The nanobody covered a surface of a bacterial DUF1971 domain-containing protein formed by the N-terminal strand, neighboring strands and loops, and a helix near the C-terminus. All structures and binding effects described here were computed, not measured in a laboratory.

Target sequence: MAKELICYKRMPVWTADRLPQMFREKHNTKVGTWGKLTVLKGQLKFFELNEDGSVIAEHLFSAGSESPFVEPQSWHRVEAASDDLECFLEFYCTPEDYFSKNTI

Starting nanobody, numbered sequentially rather than by an antibody scheme: EVQLVESGGGLVQPGGSLRLSCAASGFTFSDYAMSWVRQAPGKGLEWIGRIDSDGDTLYNPSLKSLVTISRDNSKNTLYLQMNSLRAEDTATYYCARLRSDDDSSGLIIIYYVDYWGQGTTVTVSS

Predicted complex (target, then binder):
């Protein structure tokens, strides 16, 4: 059975030279928050990390390729893998969380 | 222009039943998932459930036994049936349109809430 999520935030498009330092360093997502990176142009390297910073896995994301969701509380970092990178990040939560935190 | 207009609210006695309607226009209704949401006076929003374009429903577990969501694509109308109403069901009820992206993984379905109706008010009072 598929998990159902609602997007609650979309960050601006980042270029290679404007990729925020916070995302290039070890960090995690909050409890109840899923993330998804979308590459519009170029290539992005994504590192799955242990809490101590050691690398579990490396992934290369390109425009038009499928990228997995970043699970809540998972440790990761990114780096530009091409000078022409354009990408953006979206955040998701459950419908219950989404509506309980919003007003019309 | 996309419009969602709820109707069918009003005063109802405890134990009563009520069916709300949400009339949709300005888009291909049958292509979209739709959701019902309510807001009791002085409270935050509470998700009731959604119905997808195929007619499959998912409900807030706390409300599942109390409500039924349905749709009639030939009339561009979303419905909420409520039974055994209680004072705590007094609220403004809203419909919302959900846009989905393609589910390439089969594990996660993503929605974006992009349009809201103006609401219809239900008052449950003896």
């Amino acid at each position: 059975m598929a998990k159902e999520l609602i997007c609650y935030k979309r960050m601006p498009v980042w270029t290679a030279d404007r990729l925020p330092q916070m995302f290039r360093e070890k960090h995690n997502t909050k409890v109840g928050t899923w993330g998804k990176l979308t590459v519009l142009k170029g290539q992005l390297k994504f590192f799955e990390l242990n809490e101590d910073g050691s690398v579990i896995a490396e992934h290369l994301f390109s425009a038009g390729s499928e990228s997995p969701f970043v699970e809540p509380q998972s440790w990761h970092r990114v780096e530009a893998a091409s000078d022409d990178l354009e990408c953006f990040l979206e955040f998701y939560c459950t419908p219950e969380d989404y509506f309980s935190k919003n007003t019309i | 222009e996309v419009q969602l207009v709820e109707s069918g609210g009003g005063l109802v006695q405890p134990g009563g039943s009520l069916r709300l309607s949400c009339a949709a226009s300005g888009f291909t209704f049958s292509d979209y998932a739709m959701s019902w949401v309510r807001q009791a006076p002085g409270k935050g929003l509470e998700w009731i459930g959604r119905i997808d374009s195929d007619g499959d429903t998912l409900y807030n577990p706390s409300l599942k036994s109390l409500v039924t969501i349905s749709r009639d694509n030939s009339k561009n109308t979303l419905y909420l049936q409520m039974n055994s109403l209680r004072a705590e069901d007094t609220a403004t009820y809203y419909c919302a349109r959900l846009r989905s992206d393609d589910d390439s993984s089969g594990l996660i379905i993503i929605y974006y809430v992009d349009y809201w109706g103006q609401g219809t008010t239900v008052t449950v009072s003896s």

The binder's CDR3 paired with the target strand, with L107, I109 and Y111 making backbone hydrogen bonds along target K3, L5 and C7. Binder I108 and I110 lay against target F69, while framework residues V37, L45, W47 and W116 gathered around target F99. Each mutant carried changes to the binder and was compared with the current lead, initially this starting design.

S104→N/I108→W/Y111→I was disfavored by the calculation. Binder S104 had hydrogen-bonded to target E66, I108 had touched target L5 and F69, and Y111 had rested on target E4. Tryptophan may have been too bulky, but the mutant could not be placed reliably, leaving the cause open.

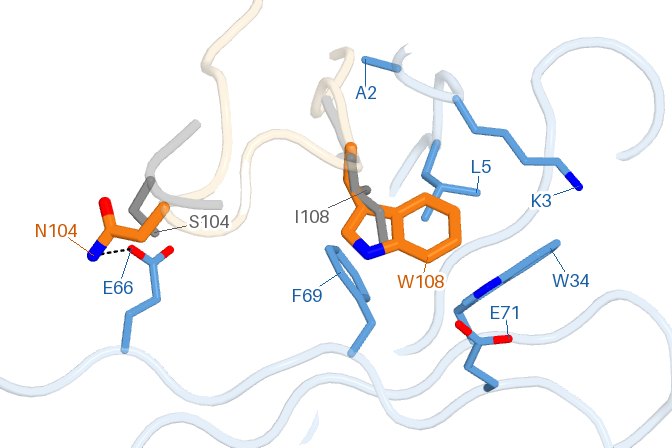
Binder I108→W and S104→N near target L5, E66 and F69, with old side chains gray, new ones orange and target residues blue. Only one of the repeated predictions is pictured each time, with dashes for its possible hydrogen bonds; some don't hold up in repeat predictions, and the text doesn't count them.

S104→I/L107→K/I110→L was predicted to improve binding and became the current lead. Binder residue 104 traded its hydrogen bond with target E66 for nonpolar contact with target F69. Binder L110 kept target F69 and Y92 and also reached L5, while K107 preserved the backbone bond to target K3. Fuller coverage of this hydrophobic patch plausibly helped, although no change was isolated.

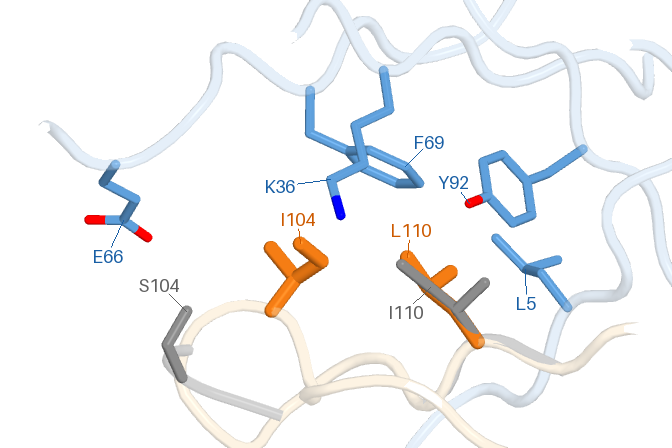
Binder I110→L and S104→I with target L5, E66, F69 and Y92.

K107→Q/L110→F/V113→M came out far behind in the prediction. Binder L110 had fitted among target L5, F69 and Y92, and V113 against target I6, Y98 and F99. No dependable pose emerged, perhaps because the larger side chains crowded these sites.

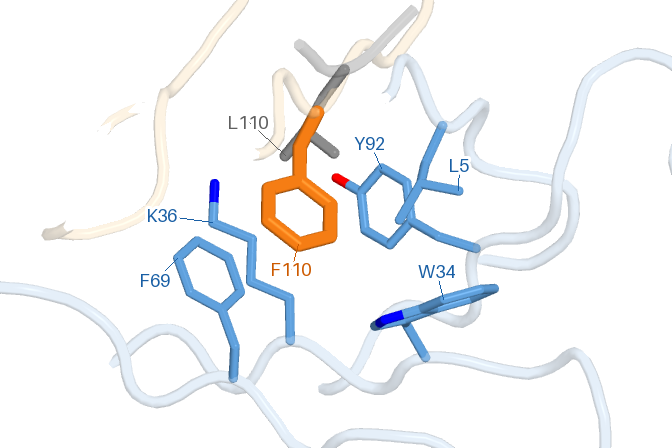
Binder L110→F among target L5, W34, K36, F69 and Y92.

With S105→F/I108→V, the modelled interaction got weaker. Binder S105 hydrogen-bonded to target E66 in the current lead, whereas phenylalanine merely lay against that acidic residue. The smaller V108 still touched target L5 and F69. Either the lost hydrogen bond or the reduced bulk could have been responsible.

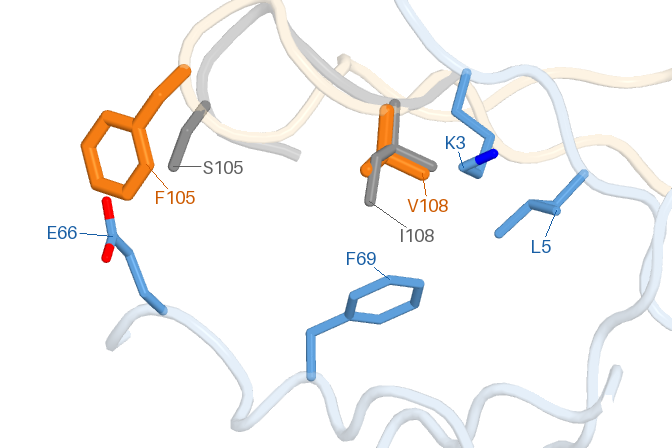
Binder I108→V and S105→F beside target L5, E66 and F69.

I108→L/Y112→N was predicted to be very harmful. Binder Y112 had contacted target C7 and hydrogen-bonded to target E90 and Y92, a span that asparagine is probably too short to cover. Leucine also reshaped the side chain facing target L5 and F69, but the new contacts could not be established.

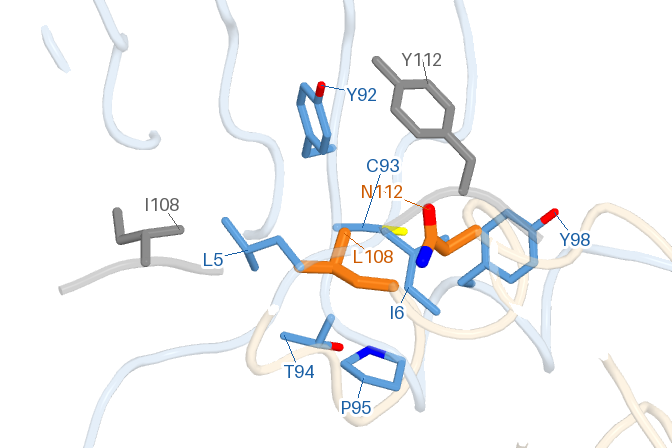
Binder I108→L and Y112→N, overlaid on the earlier pose, near target L5, Y92 and Y98.

L58→H/L110→Y/Y111→L was strongly disfavored. Binder L58 and Y111 had both leaned on target E4, and L110 had occupied the hydrophobic patch. No reliable complex was obtained. Together with the earlier phenylalanine mutant, this suggested that an aromatic ring fits poorly at binder position 110, though neither ring was tested alone.

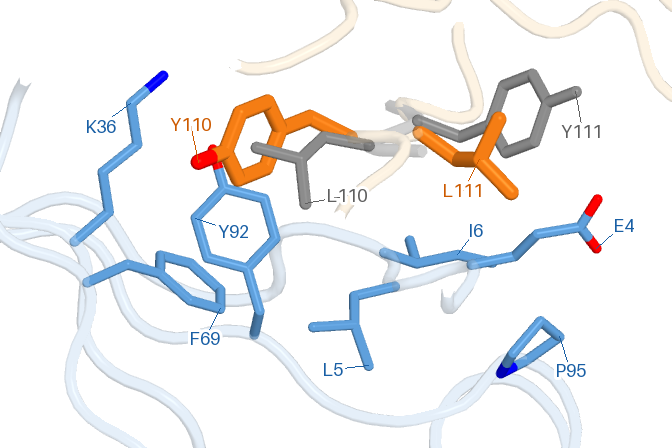
Binder Y111→L and L110→Y with target E4, L5, F69 and Y92.

K107→L/Y112→E was predicted to impair binding severely. The mutant's placement was uncertain, but leucine at binder position 107 had already supported the backbone bond to target K3 in the starting design. Suspicion therefore fell on the glutamate, which put a negative charge where tyrosine had bonded to the acidic target E90.

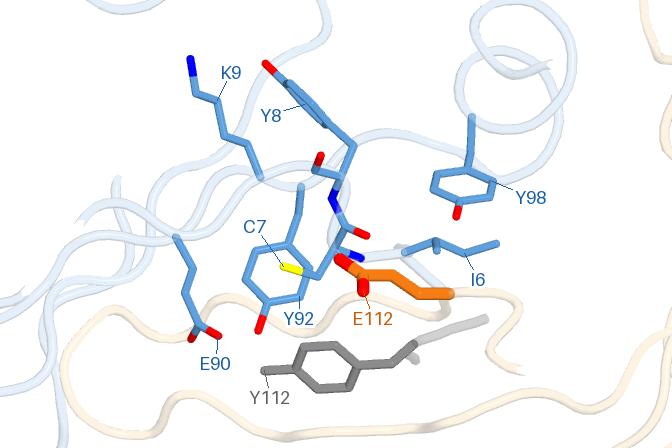
Binder Y112→E, overlaid on the earlier pose, near target C7, E90 and Y92.

S105→A/Y111→L/Y112→R made the modelled interaction much weaker. It removed the binder hydroxyls that had served target E66, E90 and Y92, along with the ring over target E4. Arginine might in principle pair with target E90, but this combination gave no trustworthy pose.

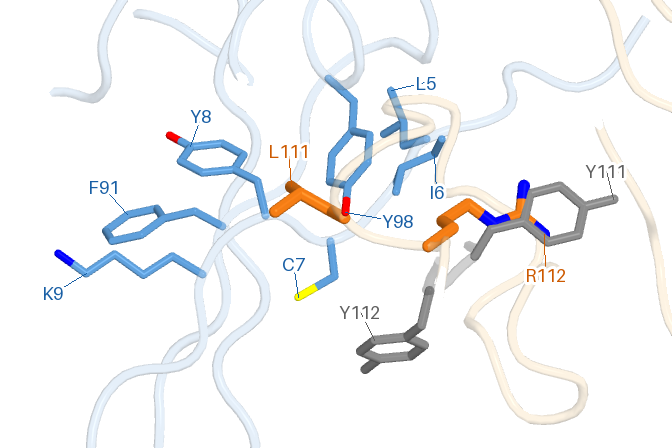
Binder Y111→L and Y112→R, overlaid on the earlier pose, along target L5, I6 and C7.

L58→F/Y111→F came out behind. Binder F111 retained the contact with target E4 and the backbone bonds to L5 and C7, while residue 58 moved from target E4 to M1. Target E4 gained packing from binder R50 but lost it from I109. Binder D101 also came close to target E90, and repulsion between these acids may have contributed.

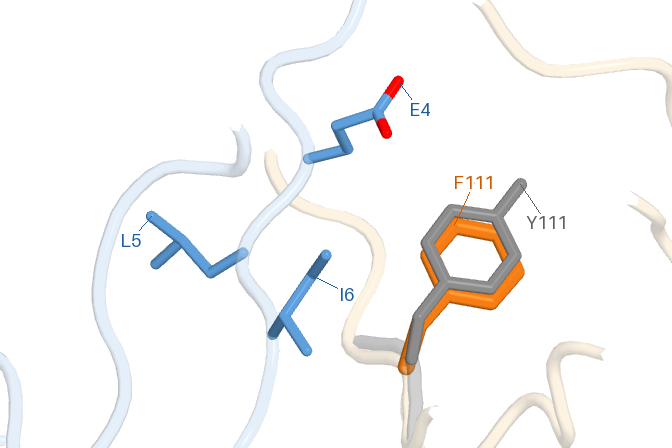
Binder Y111→F beside target E4, L5 and I6.

D101→L/I109→T was favored by the calculation and was carried forward as the current lead. Binder D101 had lacked a steady partner, whereas leucine settled against target Y92. T109 kept the backbone bonds to target K3 and L5 but gave up packing against A2 and E4. Binder Y112 lost its hydrogen bonds to target E90 and Y92, and I108 left target F69. The new nonpolar contact and the removal of an acid near target E90 may have outweighed these losses.

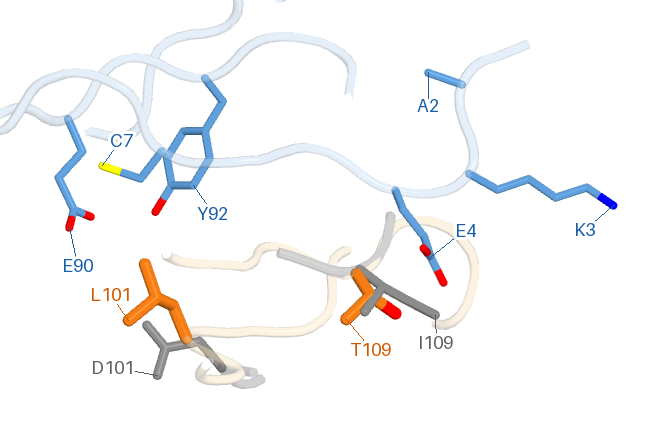
Binder I109→T and D101→L with target K3, E4, E90 and Y92.

S100→V/D102→S/T109→V fell far behind in the prediction. Binder S100 had made no lasting contact, D102 had formed a salt bridge with target K36, and T109 had paired with the target strand. The changes removed that charge and the threonine hydroxyl, but without a credible pose their effects could not be traced.

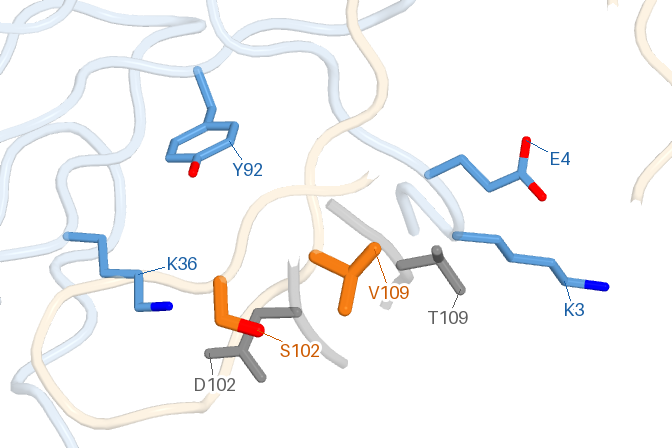
Binder T109→V and D102→S, overlaid on the earlier pose, near target K3, E4 and K36.

L58→G/I104→S/T109→V was predicted to be very harmful. Binder L58 had covered target E4 and binder I104 had touched target F69, contacts that glycine and serine would struggle to keep. Valine again replaced the strand-pairing threonine, and the binding mode was unresolved.

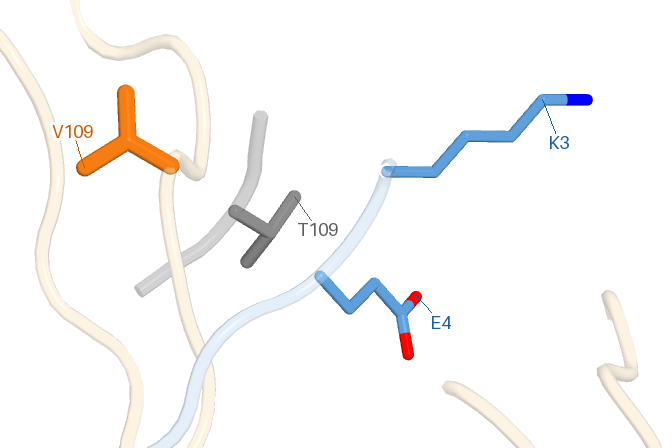
Binder T109→V, overlaid on the earlier pose, beside target K3 and E4.

S53→T/K107→R/T109→V was heavily disfavored. It too lacked a reliable pose, although binder S53 had had no steady partner and K107 had only grazed target K3. This pointed toward the recurring T109→V. The contacts did not explain why, since threonine bonded through its backbone and the nonpolar isoleucine had done the same.

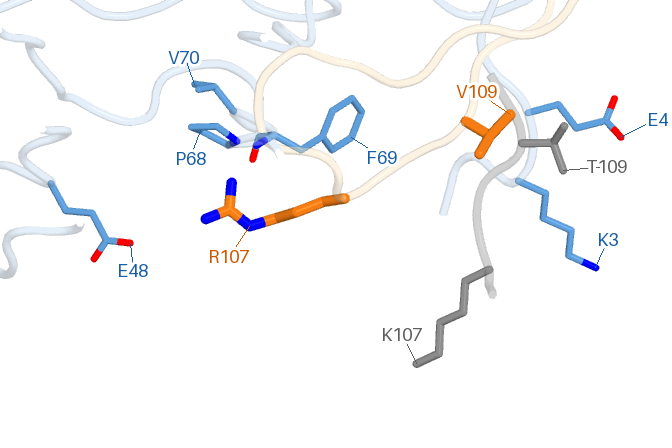
Binder T109→V and K107→R, overlaid on the earlier pose, near target K3, E4 and F69.

With L101→W/Y111→W, the modelled interaction became far weaker. Binder L101 had lain against target Y92, and Y111 against target E4 within the paired strand. The mutant could not be positioned with confidence, possibly because one or both sites lacked room for tryptophan.

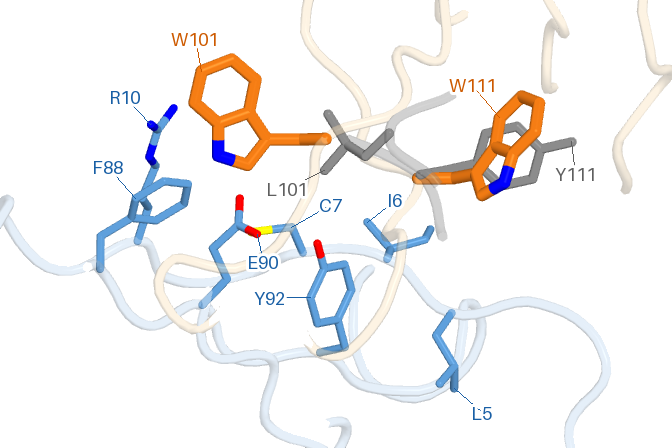
Binder Y111→W and L101→W, overlaid on the earlier pose, near target L5, C7, E90 and Y92.

I108→D/V113→I was predicted to impair binding greatly. Binder I108 had touched target K3 and L5, but aspartate found no steady partner, consistent with a charge being unsuited to that site. Binder I113 kept target I6 and gained a backbone bond to L5, yet lost Y98 and F99. The pose shifted, bringing binder I104 onto target P68 while removing binder R50's packing against target E4 and binder D102's salt bridge with target K36.

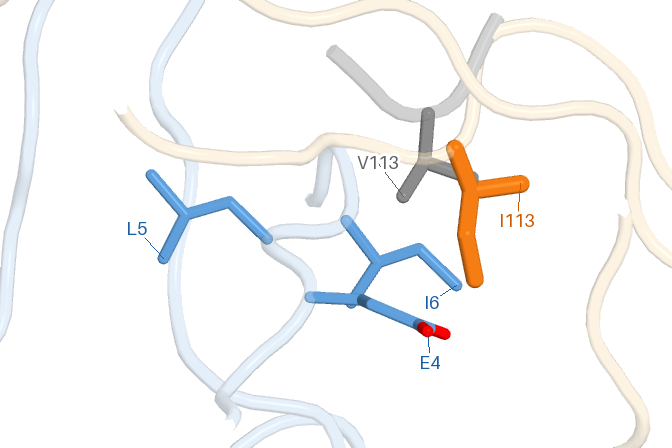
Binder V113→I with target E4, L5 and I6, the old binder overlaid on the new pose.

S100→V/D102→G came out ahead in the prediction and was kept. Neither new residue steadily touched the target, and the salt bridge to target K36 disappeared. Instead, binder L110 reached target K36 and binder I108 reached target E4, so glycine may have let the loop settle more closely. Because this mutant tolerated both V100 and the loss of D102, it also added to the suspicion against T109→V.

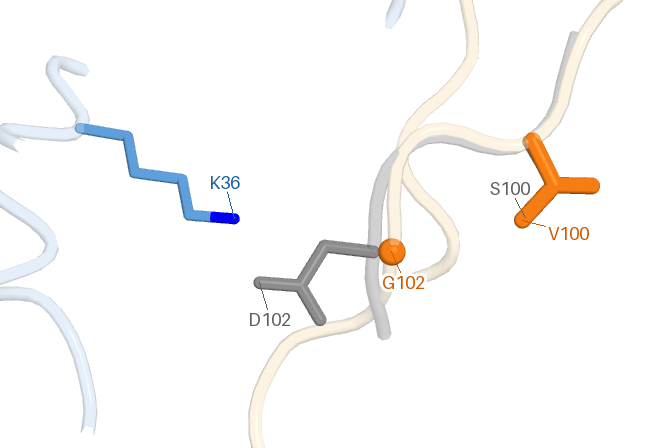
Binder D102→G and S100→V with target K36.

The best design thus combined S100→V/D101→L/D102→G/S104→I/L107→K/I109→T/I110→L. It came out far ahead of the starting nanobody in the prediction, with an interface modelled at moderate confidence.

Final sequence: EVQLVESGGGLVQPGGSLRLSCAASGFTFSDYAMSWVRQAPGKGLEWIGRIDSDGDTLYNPSLKSLVTISRDNSKNTLYLQMNSLRAEDTATYYCARLRVLGDISGKITLYYVDYWGQGTTVTVSS

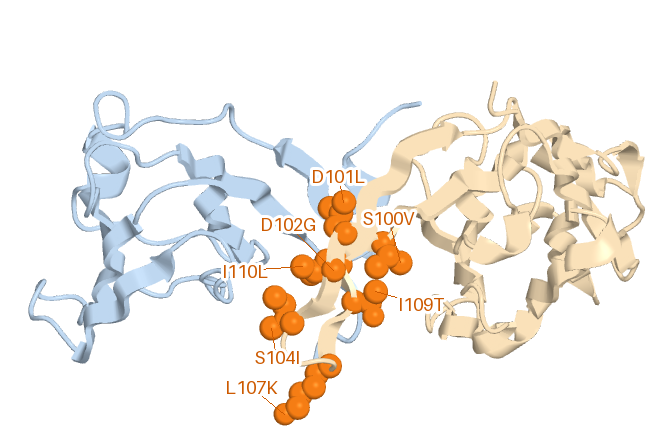
The whole final complex, with the target pale blue, the binder pale orange and side chains that differ from the start as orange spheres.

Against this target, the predictions favored a CDR3 that paired its backbone with target K3, L5 and C7 through binder T109 and Y111. Around that pairing they favored medium-sized aliphatic side chains: binder L101, I104, I108 and L110 over the patch of target L5, F69 and Y92, and binder V113 against target I6, Y98 and F99. The unchanged hydrophobic framework enclosed target F99 and I104, while binder R50 formed a salt bridge with target E4, flanked by binder L58. Glycine suited binder position 102 alongside V100, and the salt bridge to target K36 was dispensable.

The calculation disfavored binders carrying aromatic rings at 105 or 110, tryptophan at 101, valine at 109, or replacements of L58, I108, Y111 or V113. Mutants replacing binder Y112 also fared badly, although that residue had no steady target contact in the final model. Because every mutant combined changes, these preferences at individual positions remained inferences.